Tuning a nanobody against a streptococcal immunity protein 30 domain

The target is an immunity protein 30 domain-containing protein from Streptococcus: MNYYKELDKILSHPYLGDTFYDVDVEYIMDTLLPSLNQDEWKKLYDGCKIKKPSYKFKLAYCLDGYDDLNAFLLLMNLIFCTDEEVLEQVLISLISFDSSKYRYLLYQFPRGIDFLKKLSDYEKNKTIGRLSINVLEKFKL

The starting binder is a 115-residue nanobody: QLQLVESGGGLVQAGGSMRLSCAASRNVASYVVGWHRQAPGKQRELVAKIYITSTDYADSVKGRFTISRDNTKNTVYLQMNSLKVEDTAVYYCAAGRWRRDNTYWGQGTQVTVSS

In silico complex, binder last:
Amino acid sequence: MNYYKELDKILSHPYLGDTFYDVDVEYIMDTLLPSLNQDEWKKLYDGCKIKKPSYKFKLAYCLDGYDDLNAFLLLMNLIFCTDEEVLEQVLISLISFDSSKYRYLLYQFPRGIDFLKKLSDYEKNKTIGRLSINVLEKFKL
Amino acid sequence: QLQLVESGGGLVQAGGSMRLSCAASRNVASYVVGWHRQAPGKQRELVAKIYITSTDYADSVKGRFTISRDNTKNTVYLQMNSLKVEDTAVYYCAAGRWRRDNTYWGQGTQVTVSS
């Protein structure tokens, strides 16, 4: 079964509505993500940056609470997204991860840390600024 | 699906204390998690909620109730102090992702405060 192809089809759907939140999220988290092999995770990682904001948002949303190294790396790969809703969701989803297990990856990512610090300074009265502070604090950055 | 299981309810004298627990079947560290209650013949009302580090309480319980969580156990607590007879209700745990509050509900736990 090609689980990547099915996941990519759902994430590529142009509309973001109740079917996604009420049906697709549980299917993705409970069936599709657990079924991906390493080649399929690599395809997802390699292709996600060039996808539309709705795709990236849906992906980041489903990774919230999904304790997996590939999921964490994928969220790190999206951290520079310019779409504000995608970035908010990436930060929310990063907060769901265990600091002691994953913070070493962020230490190897100084440009990401610097970006979060800029967000916390420049946007501190906005949701993305507050979320950036929460991520920096959670991972002791 | 996310499953929520409440425990810790029962009978307590007015002025007493009780702690409710809501065990989640998966990681809820970034979820909005809240306690709601429904007294007989009344509408369900929000009691307390927690989102990341932010908490919010109904006016009727401020200073008496405290919501907290232990993310290592995927569990959210409601510490209820200085209980009053009017706190008698079925207490429900509810959770949802940001922008989708109250998507998942527990079956409830009875709290009865006797005078």
């Amino acid at each position: 079964m090609n689980y990547y192809k099915e996941l990519d089809k759902i994430l590529s759907h142009p509309y973001l509505g109740d079917t996604f939140y009420d049906v697709d999220v549980e299917y993705i988290m409970d069936t599709l993500l657990p079924s991906l092999n390493q080649d399929e995770w690599k395809k997802l990682y390699d292709g996600c940056k060039i996808k539309k904001p709705s795709y990236k948002f849906k992906l980041a949303y489903c990774l919230d609470g999904y304790d997996d190294l590939n999921a964490f790396l994928l969220l790190m790969n999206l951290i520079f997204c310019t779409d504000e809703e995608v970035l908010e969701q990436v930060l929310i989803s990063l907060i769901s991860f265990d600091s002691s297990k994953y913070r070493y990856l962020l230490y190897q990512f100084p440009r990401g840390i610097d970006f979060l610090k800029k967000l916390s300074d420049y946007e501190k009265n906005k949701t993305i600024g507050r979320l950036s502070i929460n991520v920096l604090e959670k991972f002791k950055l | 699906q996310l499953q929520l299981v409440e425990s810790g309810g029962g009978l307590v004298q007015a002025g007493g204390s009780m702690r409710l627990s809501c065990a989640a079947s998966r990681n809820v560290a970034s979820y909005v998690v809240g306690w709601h209650r429904q007294a007989p013949g009344k509408q369900r009302e929000l009691v307390a909620k927690i989102y990341i580090t932010s908490t919010d309480y109904a006016d009727s319980v401020k200073g008496r109730f405290t919501i907290s969580r232990d993310n290592t156990k995927n569990t959210v607590y409601l510490q209820m102090n200085s209980l009053k007879v009017e706190d008698t209700a079925v207490y429900y745990c509810a959770a949802g992702r940001w922008r989708r509050d109250n998507t998942y509900w527990g079956q409830g736990t009875q709290v009865t405060v006797s005078s």

The site is mostly helical, with acidic target residues such as Asp18, Asp64 and Glu85 alongside the aromatic Tyr21 and Tyr61 and the hydrophobic Ile92 and Ile95. All three of the nanobody's binding loops, CDR1 to CDR3, reach it. Numbering runs sequentially along each chain and follows no antibody scheme. Every structure and binding change here is computed, not measured.

The first mutant alters CDR1, where Arg26 forms a salt bridge with target Asp30, and Ser30 hydrogen-bonds to target Asp64 and touches Ile92. What is your call on Arg26Glu + Ser30Asp: keep, cut, or indifferent?

Prediction: Cut; binding worsens. No reliable complex emerges, plausibly because both new acids face acidic partners.

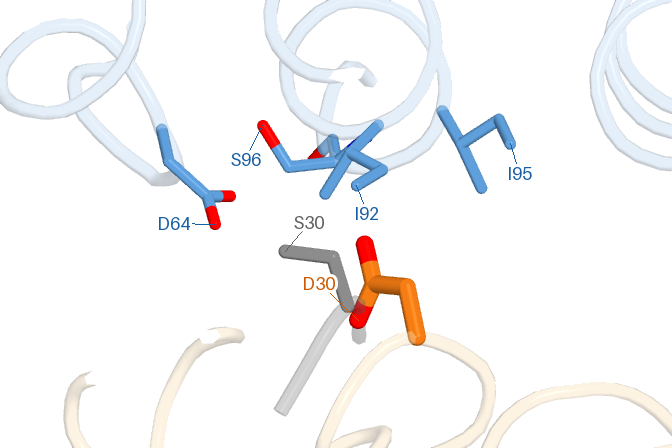
Ser30Asp, with the old side chain gray, the new one orange, and target Asp64, Ile92 and Ser96 blue. In every panel, a dashed line is a polar contact in that particular model; the description keeps to bonds found in a majority of the models.

Binder Tyr51 grazes target Ile92, while binder Arg97 rests on target Tyr61 and hydrogen-bonds to its backbone. Does Tyr51Phe + Arg97Lys bind more tightly or more loosely than the running best?

Prediction: Far more tightly, and both mutations carry forward. Phe51 settles onto target Ile92, and Lys97 lies against target Met29, Tyr61 and Asp64, bonding to the backbones of the last two. Nearby, binder Trp98 gains a backbone hydrogen bond to target Tyr61, and binder Arg99 meets target Tyr21. Both loops seem better seated, though neither mutation can claim sole credit.

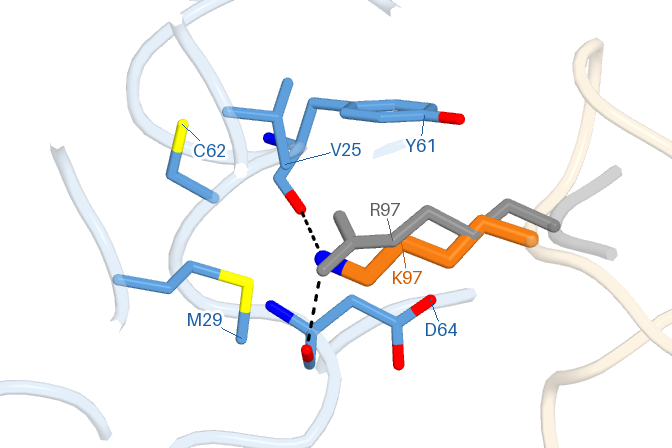
Arg97Lys beside target Met29, Tyr61 and Asp64.

Binder Asn27 hydrogen-bonds to the backbone of target Ser96. In CDR3, Arg99 lies against target Tyr21 and Phe57, hydrogen-bonds to the former and pairs with target Glu85. What does Asn27Asp + Arg99Pro do to binding?

Prediction: It weakens binding greatly, leaving no dependable pose. Proline cannot replace arginine's polar contacts and may distort the loop, while aspartate adds charge that an acidic surface could repel.

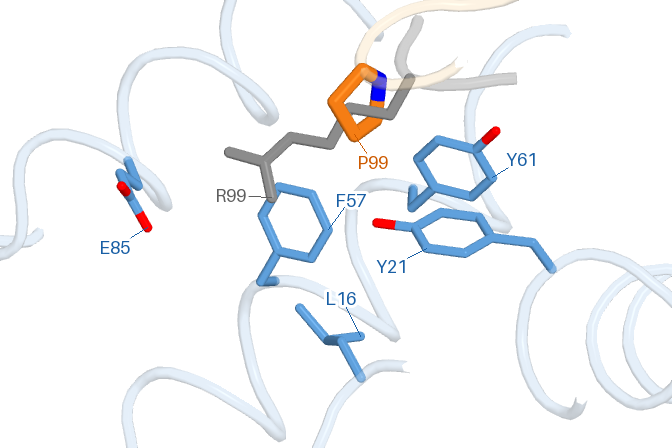
Arg99Pro beside target Tyr21, Phe57 and Glu85.

Next to Arg99 and its bridge to target Glu85, binder Arg100 pairs with target Asp18 and Asp22 and leans on Tyr21. Is Arg99Gly + Arg100Gly beneficial, detrimental, or neutral?

Prediction: Strongly detrimental. The binder's placement becomes uncertain, probably because glycines remove the salt bridges and loosen CDR3.

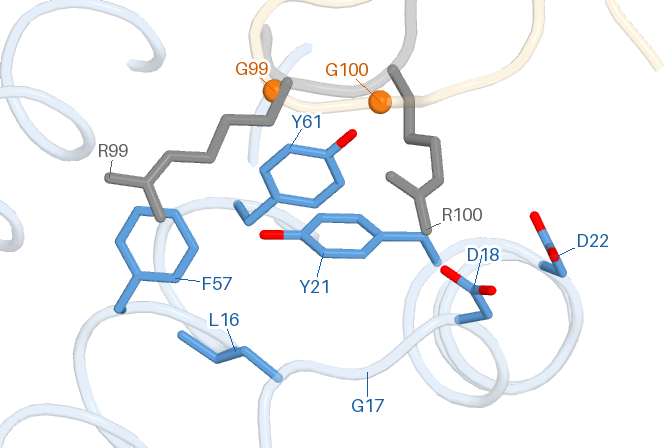
Arg99Gly + Arg100Gly near target Asp18, Tyr21, Asp22 and Phe57.

Binder Ile52 sits against target Ile95 and Asn134, while Arg100 holds the target's Asp18 and Asp22. Should we keep Ile52Val + Arg100Lys, cut it, or shrug?

Prediction: Cut; binding worsens. Both new residues retain the same partners, so the contacts do not explain the loss.

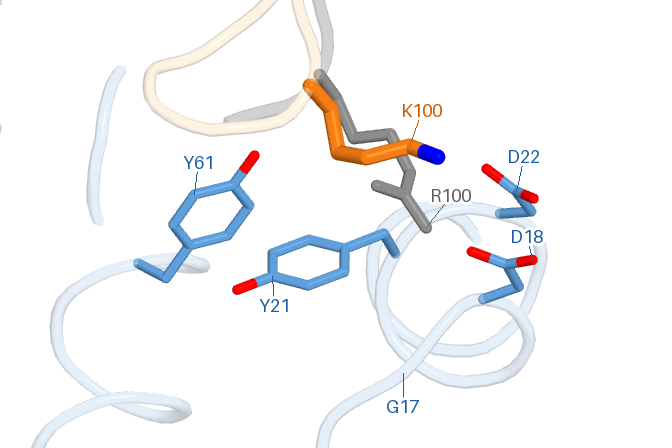
Arg100Lys beside target Asp18, Tyr21 and Asp22.

Binder Ser30 and Lys97 both hydrogen-bond to target Asp64, the lysine to its backbone. Is Ser30Lys + Lys97Val tighter or looser than the running best?

Prediction: Much looser, with no trustworthy pose. Valine's side chain cannot make lysine's hydrogen bonds, and a lysine may be too long for serine's place against target Ile92 and Ser96.

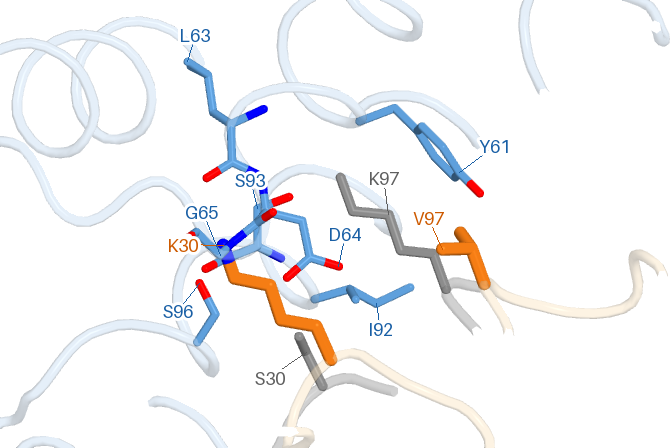
Ser30Lys + Lys97Val laid onto the earlier design's pose, near target Tyr61, Asp64 and Ile92.

Binder Ile52 supplies packing against target Ile95, and Arg100 supplies charge opposite the target's Asp18 and Asp22. How does Ile52Ala + Arg100Phe affect binding?

Prediction: It weakens binding sharply, and no clear complex forms. Alanine likely gives up hydrophobic contact, and phenylalanine cannot form salt bridges.

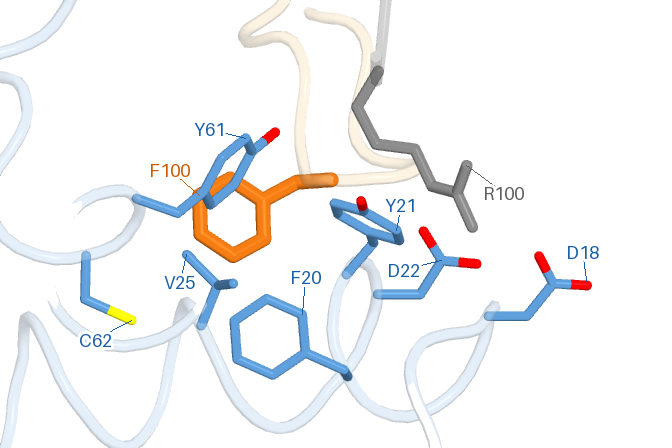
Arg100Phe laid onto the earlier design's pose, near target Asp18, Tyr21 and Asp22.

Binder Ala29 brushes target Ile95 and Lys138, and its neighbor Ser30 bonds to target Asp64. Which label fits Ala29Asp + Ser30Asp: beneficial, detrimental, or neutral?

Prediction: Strongly detrimental, with the pose unresolved. Both mutants carrying Ser30Asp fare badly, which suggests repulsion from target Asp64, although neither tests it alone.

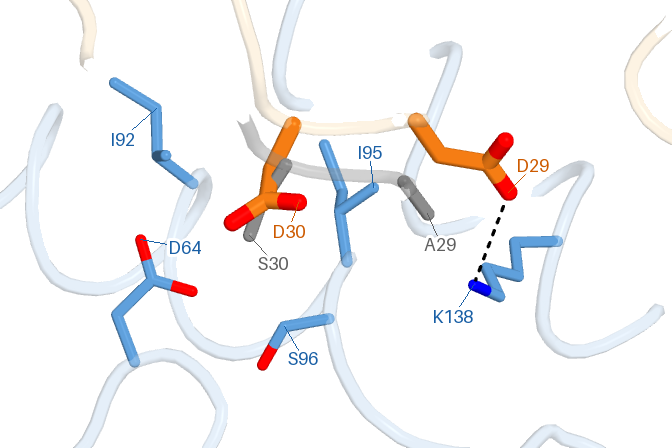
Ala29Asp + Ser30Asp near target Asp64, Ile95 and Lys138.

Binder Lys97 bonds to the backbones of target Tyr61 and Asp64, while Trp98 rests on target Ile92. What is the call on Lys97Arg + Trp98Ala: keep, cut, or indifferent?

Prediction: Indifferent; binding is about flat, so the running best stays. Arg97 loses target Met29 and trades the Asp64 backbone bond for a salt bridge. Ala98 loses target Ile92 but keeps its own backbone bond to Tyr61. The tryptophan ring may be dispensable, or the new bridge may offset its loss.

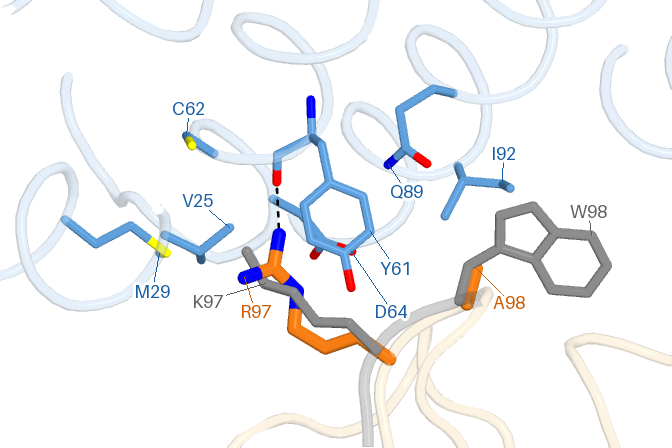
Lys97Arg + Trp98Ala near target Tyr61, Asp64 and Ile92.

Together, binder Arg99 and Arg100 engage target Glu85, Asp18 and Asp22. Would Arg99Thr + Arg100Thr bind more tightly or more loosely?

Prediction: Far more loosely, without a settled pose. Threonines fail as glycines do, pointing to lost charge and reach more than to excess flexibility.

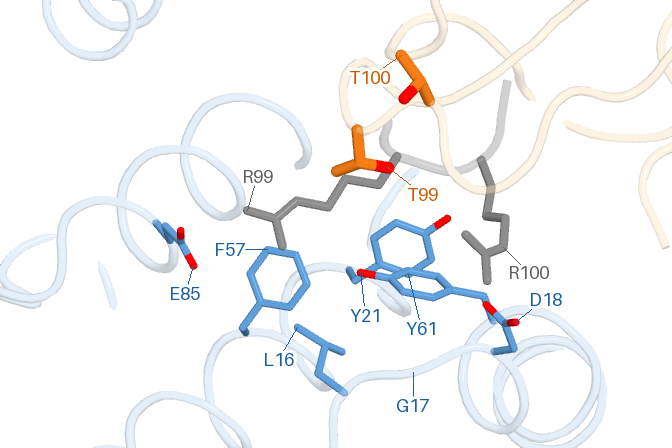
Arg99Thr + Arg100Thr near target Asp18, Tyr21 and Glu85.

Binder Asn27 bonds to the backbone of target Ser96, and Phe51 touches target Ile92. What does Asn27Gly + Phe51Trp do to binding?

Prediction: It strengthens binding, and this mutant becomes the running best. Gly27 makes no lasting contact, but Trp51 spans target Ile92, Thr127 and Leu131. Binder Ile52 adds target Ile92 and Leu131, and binder Thr53 reaches target Arg130. The larger ring probably helps CDR2 cover this hydrophobic patch, though the glycine may also contribute.

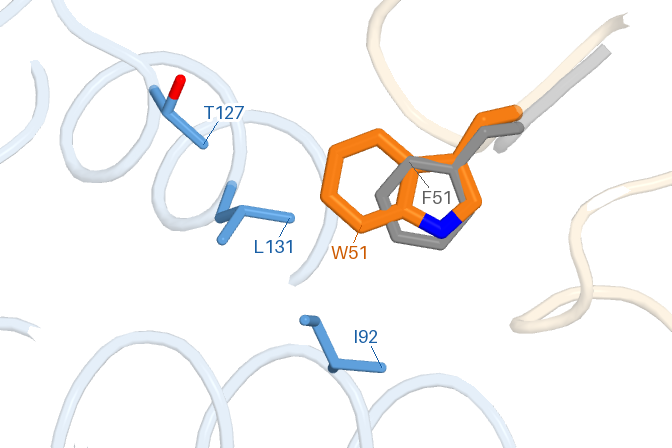
Phe51Trp beside target Ile92, Thr127 and Leu131.

Binder Thr53 now lies against target Arg130 and Leu131, and Arg99 still engages target Tyr21, Phe57 and Glu85. Is Thr53Phe + Arg99Tyr beneficial, detrimental, or neutral?

Prediction: Highly detrimental, with no convincing placement. Tyrosine lacks the charge to pair with target Glu85, and phenylalanine may crowd CDR2.

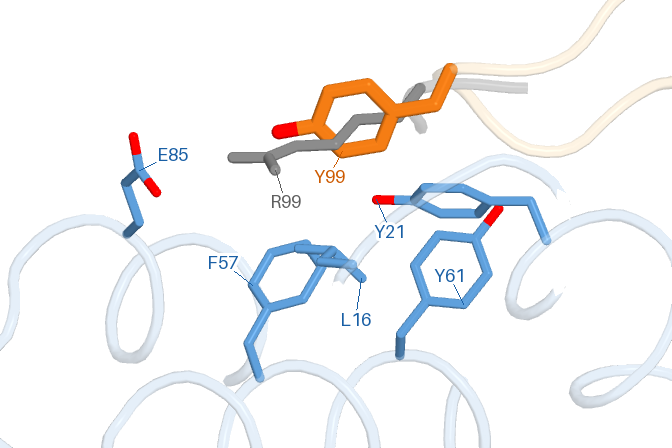
Arg99Tyr beside target Tyr21, Phe57 and Glu85.

Binder Tyr31 only skims target Asp64, whereas Arg99 has both aromatic and acidic partners. Is Tyr31Leu + Arg99Gln a keep, a cut, or a draw?

Prediction: Cut; binding worsens greatly. Leu31 finds no stable contact. Gln99 keeps a hydrogen bond to target Tyr21 but loses the packing and salt bridge, and binder Trp98 loses its backbone bond to target Tyr61. Hydrogen bonding alone seems insufficient at position 99.

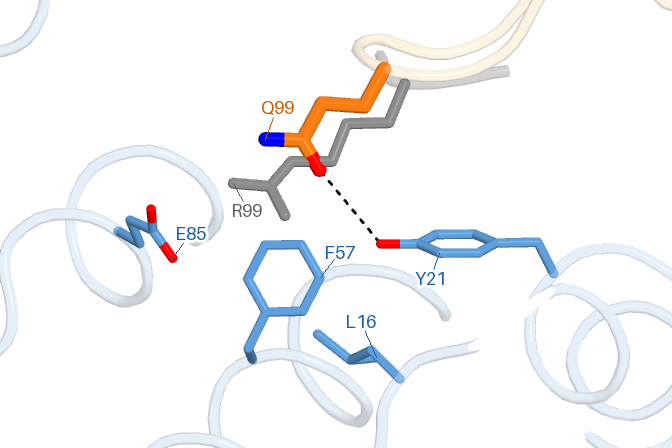
Arg99Gln beside target Tyr21, Phe57 and Glu85.

Binder Ile52 nestles among target Ile92, Ile95, Leu131 and Asn134, while Lys97 bonds to the target backbone. Does Ile52Trp + Lys97Asp tighten or loosen binding?

Prediction: It loosens binding drastically, leaving the pose uncertain. Tryptophan may overfill its space, and aspartate is a poor match for backbone carbonyls and target Asp64.

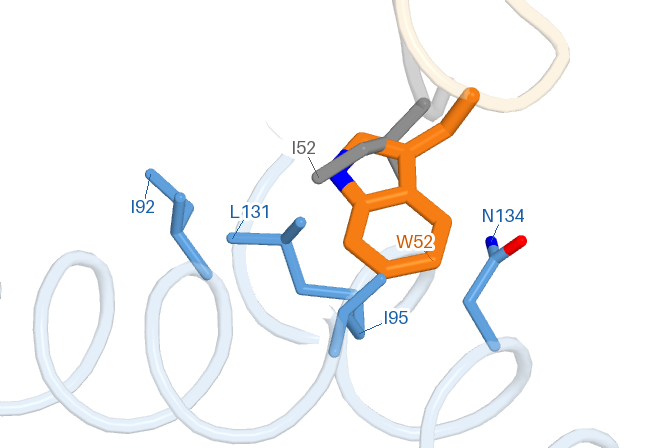
Ile52Trp laid onto the earlier design's pose, among target Ile92, Ile95, Leu131 and Asn134.

Binder Lys97 contacts target Met29, Tyr61 and Asp64, and binder Trp98 contacts target Tyr61 and Ile92. What happens to binding with Lys97Arg + Trp98Tyr?

Prediction: It weakens. Arg97 retains only target Tyr61, while Tyr98 touches target Ile92 and Thr127 but loses its backbone bond. Binder Arg99 gains a bridge to target Glu88, yet binder Ser30 loses target Ser96, and binder Ile52 loses target Ile92 and Leu131. The extra bridge apparently cannot repay these scattered losses.

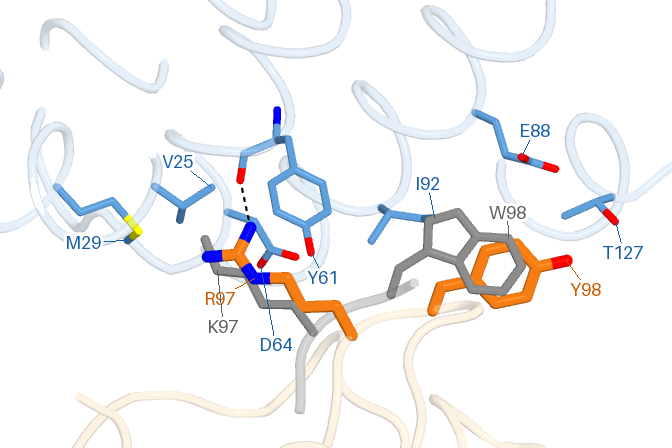
Lys97Arg + Trp98Tyr near target Tyr61, Asp64, Ile92 and Thr127.

Binder Tyr31 remains in faint contact with target Asp64, and Arg99 remains paired with target Glu85. Is Tyr31Leu + Arg99Tyr beneficial, detrimental, or neutral?

Prediction: Strongly detrimental, with no reliable complex. Tyrosine at 99 fares badly with either accompanying mutation, making the missing arginine the likely cause.

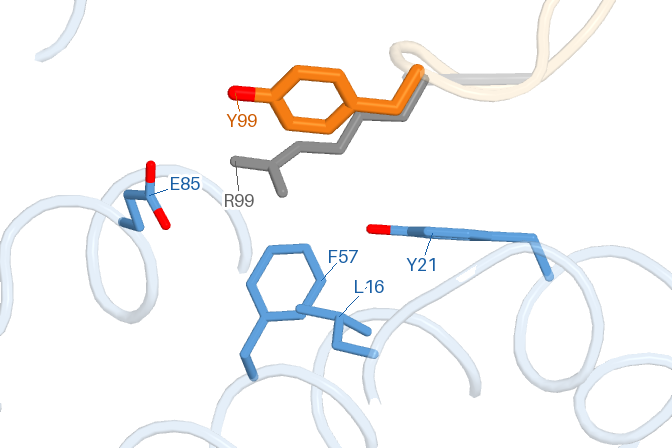
Arg99Tyr laid onto the earlier design's pose, near target Tyr21, Phe57 and Glu85.

The best design overall carries Asn27Gly + Tyr51Trp + Arg97Lys relative to the start: QLQLVESGGGLVQAGGSMRLSCAASRGVASYVVGWHRQAPGKQRELVAKIWITSTDYADSVKGRFTISRDNTKNTVYLQMNSLKVEDTAVYYCAAGKWRRDNTYWGQGTQVTVSS

It is predicted to bind far better than the starting nanobody, with moderate confidence in the modelled interface.

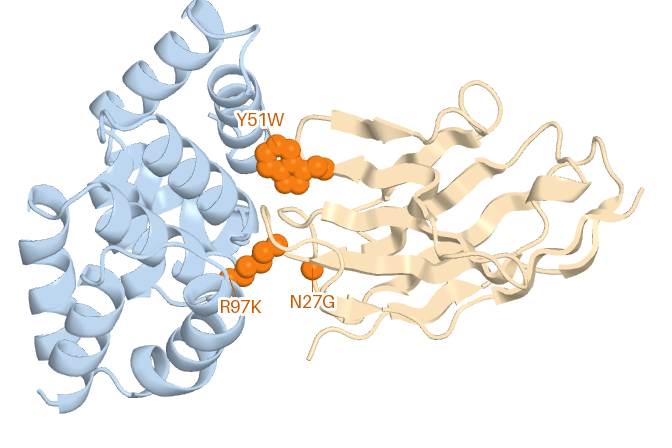
The final complex, with the target pale blue, the binder pale orange and side chains that differ from the start as orange spheres.

The predictions favor a positively charged CDR3 against the target's acidic and aromatic residues. That means lysine at binder position 97 to reach the backbones of target Tyr61 and Asp64, arginine at 99 for target Tyr21, Phe57 and Glu85, and arginine at 100 for target Asp18 and Asp22. At 98, the backbone hydrogen bond may matter more than the ring.

They also favor hydrophobic coverage of target Ile92, Ile95 and Leu131 by binder Trp51 and Ile52, with Thr53 alongside and a small, polar Ser30 by target Asp64. Because the mutations come in pairs, these individual preferences are inferences. The predictions argue against adding acids to CDR1 or position 97, resizing Ile52 and, most consistently, giving up either arginine at 99 or 100.